# Antibody loop mutations against a 4-oxalocrotonate tautomerase-like protein

A surface crowded with charges of both signs is an awkward one to bind, because a side chain attracted by one residue may be repelled by the next. The site considered here, on a bacterial 4-oxalocrotonate tautomerase-like domain-containing protein, posed that problem: its helices and loops mixed carboxylates and arginines with a few nonpolar groups.

Target sequence: MPHVIVKAWPGQTEDQKNRLAEAIARNVMEIFETRDASVSVAIEEVAPERWKEEVYVPDIAQADPGTVYKAPGYEM

Starting antibody Fv: VH: QVQLVQSGAEVKKPGSSVKVSCKASGGTFKDYVISWVRQAPGQGLEWMGGIVPIFGTANYAQKFQGRVTITADESTSTAYMELSSLRSEDTAVYYCARGHVDKYPDELLVWGKGTTVTVSS VL: QSVLTQPPSVSAAPGQKVTISCSGSSSNIGRNYVSWYQQLPGTAPKLLIYDNSKRASGIPDRFSGSKSGTSATLGITGLQTGDEADYYCGTDDSSDLASLVFGGGTKLTVL

A model of the two together, with the target as the first chain:
Amino acid sequence: MPHVIVKAWPGQTEDQKNRLAEAIARNVMEIFETRDASVSVAIEEVAPERWKEEVYVPDIAQADPGTVYKAPGYEM
Amino acid sequence: QVQLVQSGAEVKKPGSSVKVSCKASGGTFKDYVISWVRQAPGQGLEWMGGIVPIFGTANYAQKFQGRVTITADESTSTAYMELSSLRSEDTAVYYCARGHVDKYPDELLVWGKGTTVTVSS
Amino acid sequence: QSVLTQPPSVSAAPGQKVTISCSGSSSNIGRNYVSWYQQLPGTAPKLLIYDNSKRASGIPDRFSGSKSGTSATLGITGLQTGDEADYYCGTDDSSDLASLVFGGGTKLTVL
Repeated sequence: MPHVIVKAWPGQTEDQKNRLAEAIARNVMEIFETRDASVSVAIEEVAPERWKEEVYVPDIAQADPGTVYKAPGYEM
Repeated sequence: QVQLVQSGAEVKKPGSSVKVSCKASGGTFKDYVISWVRQAPGQGLEWMGGIVPIFGTANYAQKFQGRVTITADESTSTAYMELSSLRSEDTAVYYCARGHVDKYPDELLVWGKGTTVTVSS
Repeated sequence: QSVLTQPPSVSAAPGQKVTISCSGSSSNIGRNYVSWYQQLPGTAPKLLIYDNSKRASGIPDRFSGSKSGTSATLGITGLQTGDEADYYCGTDDSSDLASLVFGGGTKLTVL
């Protein structure tokens, strides 16, 4: 039962967040062949000044090997 | 080779209750949805409700809310559907069906043979 | 009363082809996989098609399924008298976990 967490800088509207959550849920359902009702999507906003310590370091730079399937084009 | 074995036919009076069992033969309940579907004579399939045993929660069709109780016993791999305050229009064949909680593989979507419940005075 | 709409009956001669339609909404067929069930007279339903177009184990390739938008179609070619049955489409309803919706059923007659 997939759960997806999107972390992003602030600045998205509620409509954009709803549309993104819908699109992600559909892709996860179709690619992982799961039920729509089994998929949950959370969107968390993280301020730019907290991005390095709360997201980049723990989730990207120090991620367990093989867990980052698509790396960012930046370093912090 | 999983099969769903349902309890035998029942004849009931109006106002009484019926409890139908559905046992998974040769398998377990771990990650399944157990659904109850009825079919009145000459009519189509009608979903009554279902249970996800690993979550311990049941959902009911609005039409049956308050009259139906669906439970599961993981230790015996058996699900139950109890319908109370029976009426003549509850005369039907009651099926249990099993699907995977997360995916739709064909080997996991199995139907019981049905339990005939007749409600007559 | 069914959430999914099917024609009440279809018919064709042995060896011919029929299609059975199933019309739903964005909250059911539009978001979820469609399954098709065959119910022979006096028996329990059995799975024919799952995941919109995949045949269940033991189902001959004369049976096919497809989905487009909020509609689905069951195709049966090379009709045989043993194909006389009621056919139901079914899918999840995304409004509730584990909720199912069915079509009203289509009676296939092989003349």

Nothing reported here was measured; every structure and outcome was computed. Residues were numbered sequentially along each chain, not by an antibody scheme. HC and LC mark the antibody's heavy and light chains, and residues without either label belong to the target. Each trial was compared with the reference, the best design up to that point.

## LC D92S

LC Asp92, in CDR-L3, had no assignable contacts, because the starting antibody could not be placed reliably on the target. With serine there, predicted binding was reduced. The variant was equally hard to place, so the cost of removing the charge had no structural explanation.

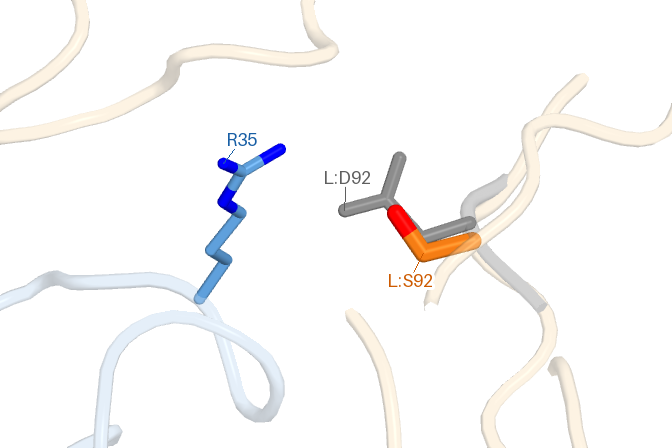
LC D92S is shown with target Arg35; in the close-ups, the old side chain is gray, the new one orange and target residues blue. In every panel, a dashed line is a polar contact in that particular model; only those that persist from model to model count as bonds in the text.

## LC N32D/S94R

These mutations put an acid in CDR-L1 and a base in CDR-L3, replacing small polar residues with no known partners. The variant was predicted to bind worse. Its position remained uncertain, and neither mutation could be singled out.

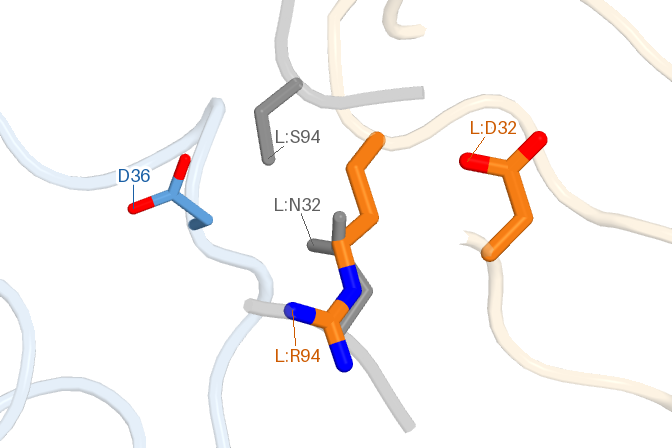
LC N32D/S94R is shown with target Asp36.

## LC Y33W

Tryptophan replaced LC Tyr33, a CDR-L1 residue whose contacts were still undefined. Predicted binding was essentially unchanged. No dependable binding geometry emerged, and the tyrosine stayed.

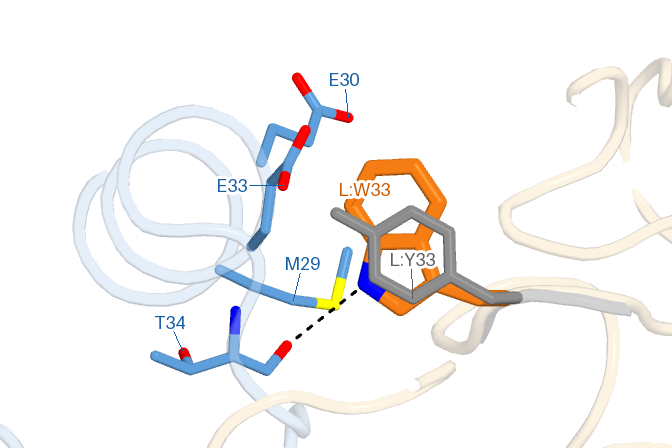
LC Y33W is shown with target Met29, Glu30, Glu33 and Thr34.

## LC L97A

LC Leu97 in CDR-L3, also without an established partner, was shortened to alanine. This made little difference to predicted binding. The complex was again unresolved, and the leucine was kept.

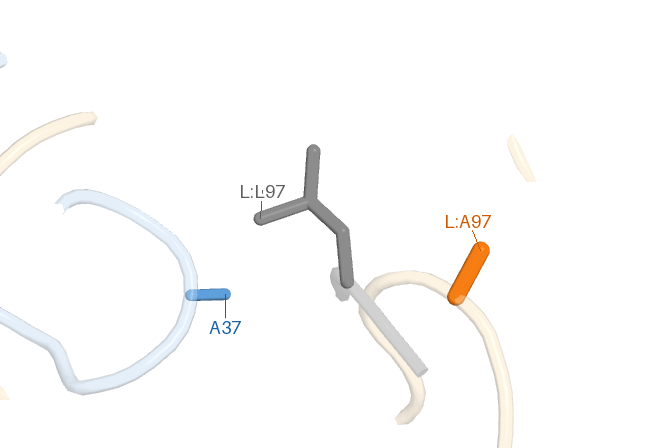
LC L97A is shown with target Ala37.

## LC G30E/R31L

In CDR-L1, LC Gly30 gained an acidic side chain and LC Arg31 became hydrophobic; neither had defined contacts. Predicted binding was reduced. The loop had become more negative and perhaps less flexible, but no trustworthy structure linked either change to the result.

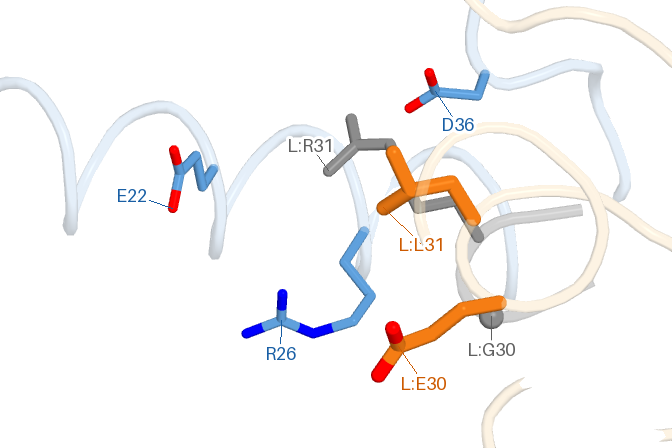
LC G30E/R31L is shown with target Glu22, Arg26 and Asp36.

## HC V101Q/K103W

In CDR-H3, HC Val101 became polar and HC Lys103 aromatic, with no original contacts to compare. This pair was predicted to bind worse. The placement stayed too uncertain to say why, and the starting antibody remained the reference.

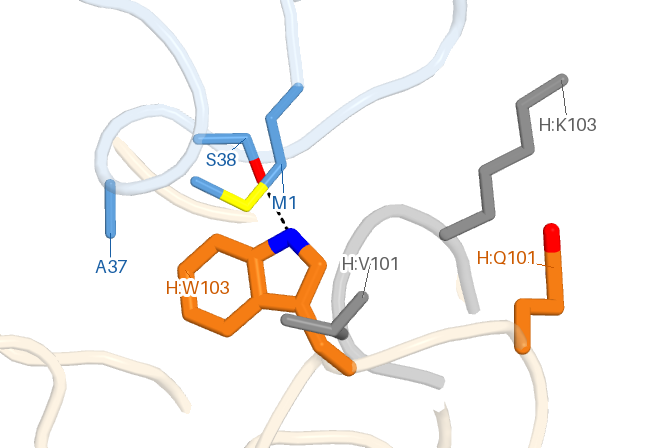
HC V101Q/K103W is shown with target Met1, Ala37 and Ser38, the old binder laid onto the new pose.

## HC Y104P/LC D96S

Proline replaced HC Tyr104 in CDR-H3, and serine replaced LC Asp96 in CDR-L3. Neither original residue had a known partner. Predicted binding was improved, and the variant became the reference.

A defined interface now appeared, with HC Pro104 resting against Thr34 and Arg35, and LC Ser96 grazing Ala37. Proline may have held the loop in a suitable shape, while the serine may have eased repulsion from an acidic surface. Their contributions were not separated.

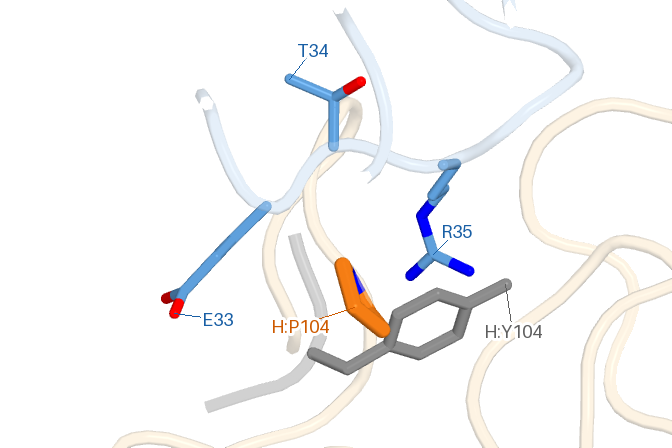
HC Y104P is shown with target Glu33, Thr34 and Arg35.

## HC P105Y/LC A98D

HC Pro105 in CDR-H3 and LC Ala98 in CDR-L3 each made slight contact with Arg35. With tyrosine and aspartate in their places, the antibody was predicted to bind far worse, and it lost its defined placement. Although both new residues can interact with arginine, they may have crowded it here, or losing the proline may have loosened CDR-H3.

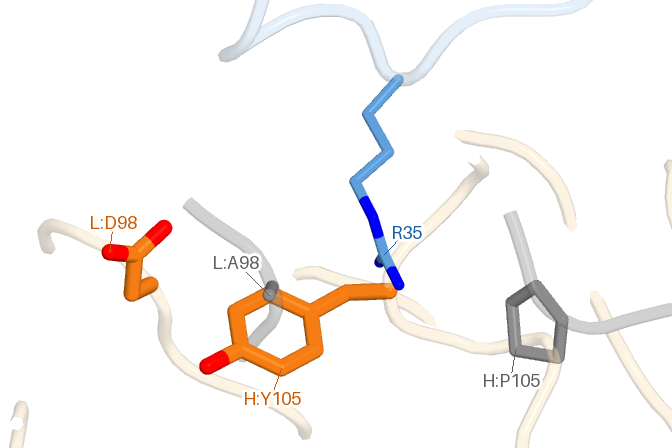
HC P105Y/LC A98D is shown with target Arg35, the variant laid onto the earlier design's pose.

## HC D102H/LC D51E

HC Asp102 in CDR-H3 lay against Met1 and hydrogen-bonded to its backbone, while its own backbone bonded to Ser38 and the Arg35 backbone. LC Asp51 in CDR-L2 sat near the like-charged Glu33. Substituting histidine and glutamate, respectively, greatly reduced predicted binding.

No reliable complex remained. Histidine probably could not reproduce the carboxylate's fit at the target's amino terminus, and glutamate kept an unfavorable charge; either could have contributed.

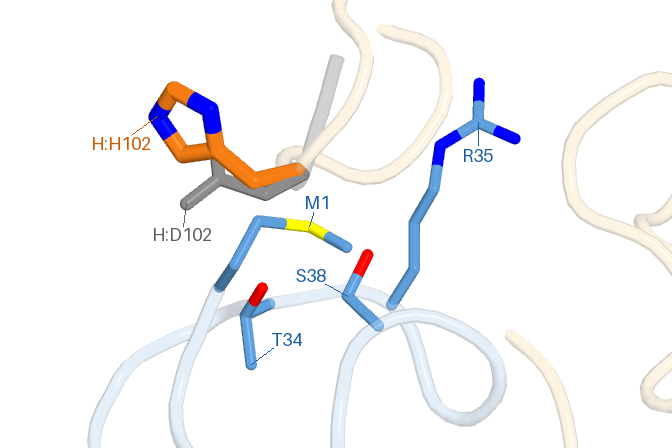
HC D102H is shown with target Met1, Thr34, Arg35 and Ser38.

## LC Y33W, with HC Y104P/LC D96S present

In the current reference, LC Tyr33 leaned on Met29 and hydrogen-bonded to its backbone. Tryptophan improved predicted binding and was carried forward.

The indole lay against Glu30 and Glu33 and formed a hydrogen bond to the Thr34 backbone, apparently combining broader coverage with a well-placed donor. The same mutation had been neutral earlier, which suggested that its benefit depended on an already organized interface.

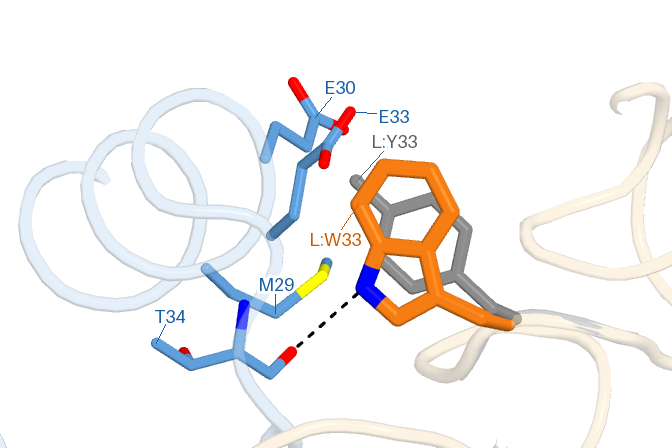
LC Y33W is shown with target Met29, Glu30, Glu33 and Thr34.

## HC V101I/LC R31K

HC Val101 hydrogen-bonded through its backbone to Arg35. LC Arg31 formed salt bridges with Glu22 and Asp36 and pressed against the latter, despite the nearby positive charge of Arg26. After conservative changes to isoleucine and lysine, predicted binding was sharply reduced.

HC Ile101 kept the backbone bond, but LC Lys31 only brushed Met29 and Asp36, and LC Ala98 lost its packing against Arg35. The missing salt bridges were the likelier cause, since a broad guanidinium can span two carboxylates more readily than an amine can, although the lysine was not tested alone.

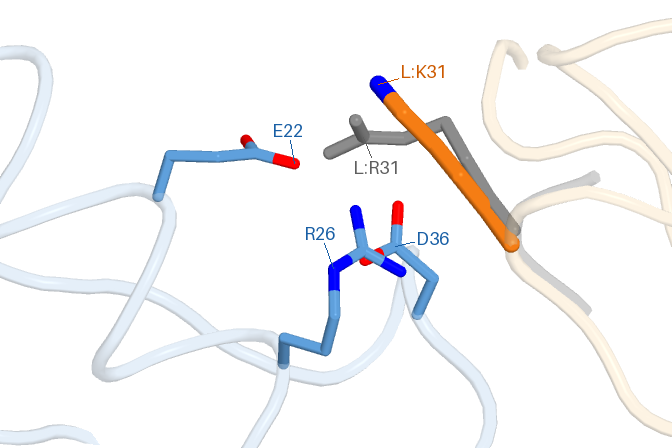
LC R31K is shown with target Glu22, Arg26 and Asp36.

## LC W33R

Arginine replaced LC Trp33, which covered Glu30 and Glu33 and bonded to the Thr34 backbone. The variant was predicted to bind much worse.

LC Arg33 hydrogen-bonded to the backbones of Met29 and Thr34, but the ring's packing was gone. So were the bonds from HC Asp102 to Ser38 and from LC Asn32 to the Asp36 backbone. Even beside two glutamates, aromatic shape seemed to matter more than positive charge.

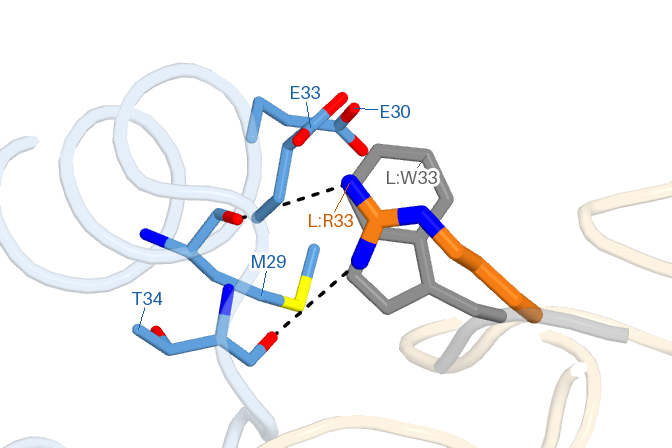
LC W33R is shown with target Met29, Glu30, Glu33 and Thr34.

## HC P104E/LC D51N

HC Pro104, resting on Thr34, became glutamate, and LC Asp51, close to Glu33, became neutral asparagine. Together they reduced predicted binding.

HC Glu104 lay against Arg35 and formed a salt bridge with it, while LC Asn51 scarcely reached Glu33. HC Val101 gained a backbone bond to Ser38, but HC Asp102 lost its own, along with its packing against Met1, and LC Arg31 no longer pressed on Asp36. Removing the proline may have rearranged CDR-H3 at a cost the new salt bridge did not repay.

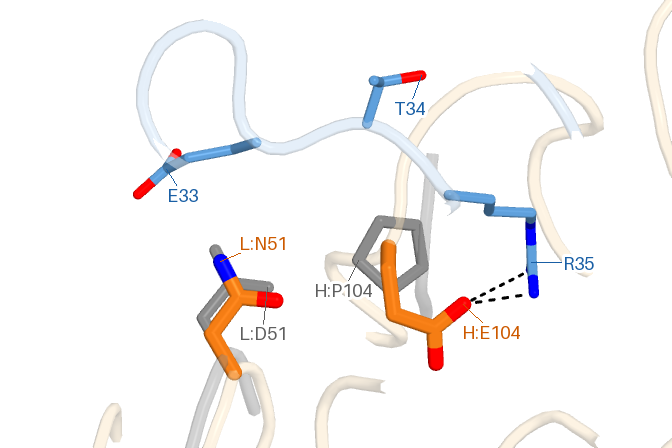
HC P104E/LC D51N is shown with target Glu33, Thr34 and Arg35.

## HC L108K/LC D51N

Here the replacement of LC Asp51, near Glu33, was paired with lysine at HC Leu108, a CDR-H3 residue without persistent target contact. The variant was predicted to bind better and became the reference.

LC Asn51 hydrogen-bonded to Glu33, while HC Lys108 stayed clear of the target. Exchanging repulsion for a hydrogen bond was a plausible explanation, and would point to HC P104E as the liability in the preceding trial. An indirect effect of the lysine could not be excluded.

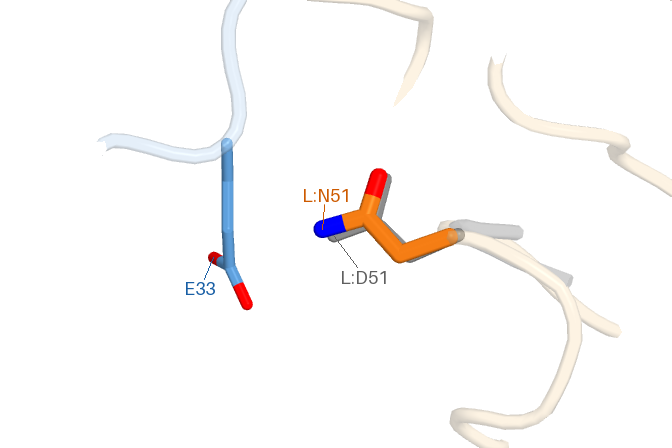
LC D51N is shown with target Glu33.

## HC K103R/LC L100A

HC Lys103 bonded through its backbone to Arg35, which LC Leu100 in CDR-L3 touched lightly. Arginine and alanine, respectively, left predicted binding about the same, and the reference was retained.

HC Arg103 kept its backbone bond and added one to the Phe32 backbone. LC Ala100 made no lasting contact, and LC Ser94 stopped packing against Asp36, so gains and losses may have canceled.

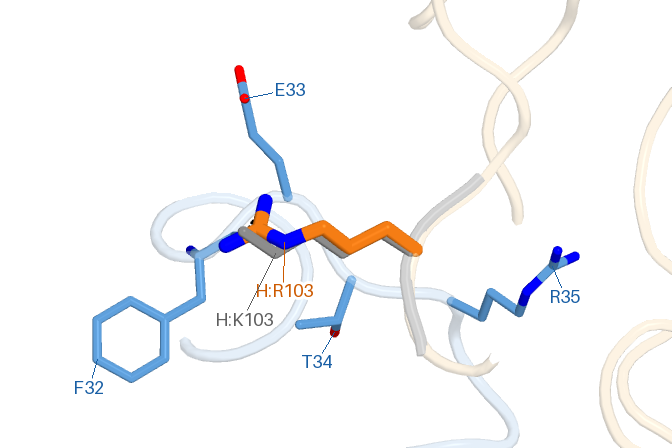
HC K103R is shown with target Phe32, Glu33, Thr34 and Arg35.

## The design with HC Y104P/L108K and LC Y33W/D51N/D96S

The best design carried these five mutations. It was predicted to bind far better than the start, although its interface was modelled with only moderate confidence.

Final sequence: VH: QVQLVQSGAEVKKPGSSVKVSCKASGGTFKDYVISWVRQAPGQGLEWMGGIVPIFGTANYAQKFQGRVTITADESTSTAYMELSSLRSEDTAVYYCARGHVDKPPDEKLVWGKGTTVTVSS VL: QSVLTQPPSVSAAPGQKVTISCSGSSSNIGRNWVSWYQQLPGTAPKLLIYNNSKRASGIPDRFSGSKSGTSATLGITGLQTGDEADYYCGTDDSSSLASLVFGGGTKLTVL

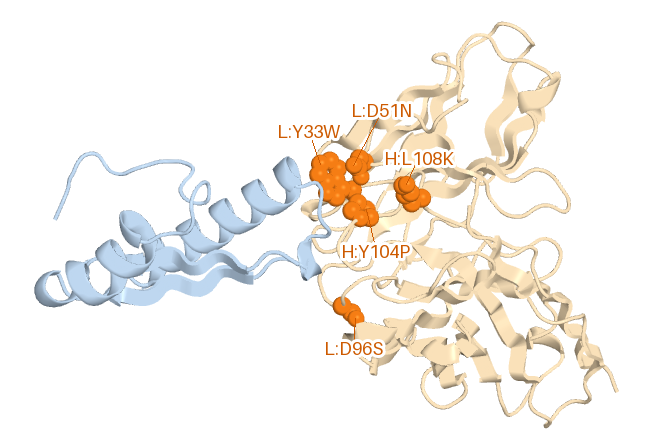
The final complex is shown with the target pale blue, the binder pale orange and side chains that differ from the start as orange spheres.

## What the predictions favored

The modelled interface centered on Arg35, held by the backbone of HC residues 100 to 103, a salt bridge from LC Asp92 and packing from LC Ala98. Around it, the predictions favored proline at HC 104 against Thr34, and aspartate at HC 102 beside Met1, which HC Phe55 also touched.

The acidic residues called for different partners. Arginine at LC 31 bridged Glu22 and Asp36, with LC Asn32 and LC Ser94 adding hydrogen bonds to Asp36. Tryptophan at LC 33 covered Met29, Glu30 and Glu33, while neutral LC Asn51 and basic LC Lys54 met the Glu33 carboxylate.

The predictions argued against arginine at LC 33 and against losing the acid at LC 92. On the weaker evidence of paired mutations, they also discouraged lysine at LC 31, acids at LC 51 or LC 96, larger residues beside Arg35, and replacing either CDR-H3 proline. Complementary charge appeared useful only where the shape of the loops and their packing were preserved.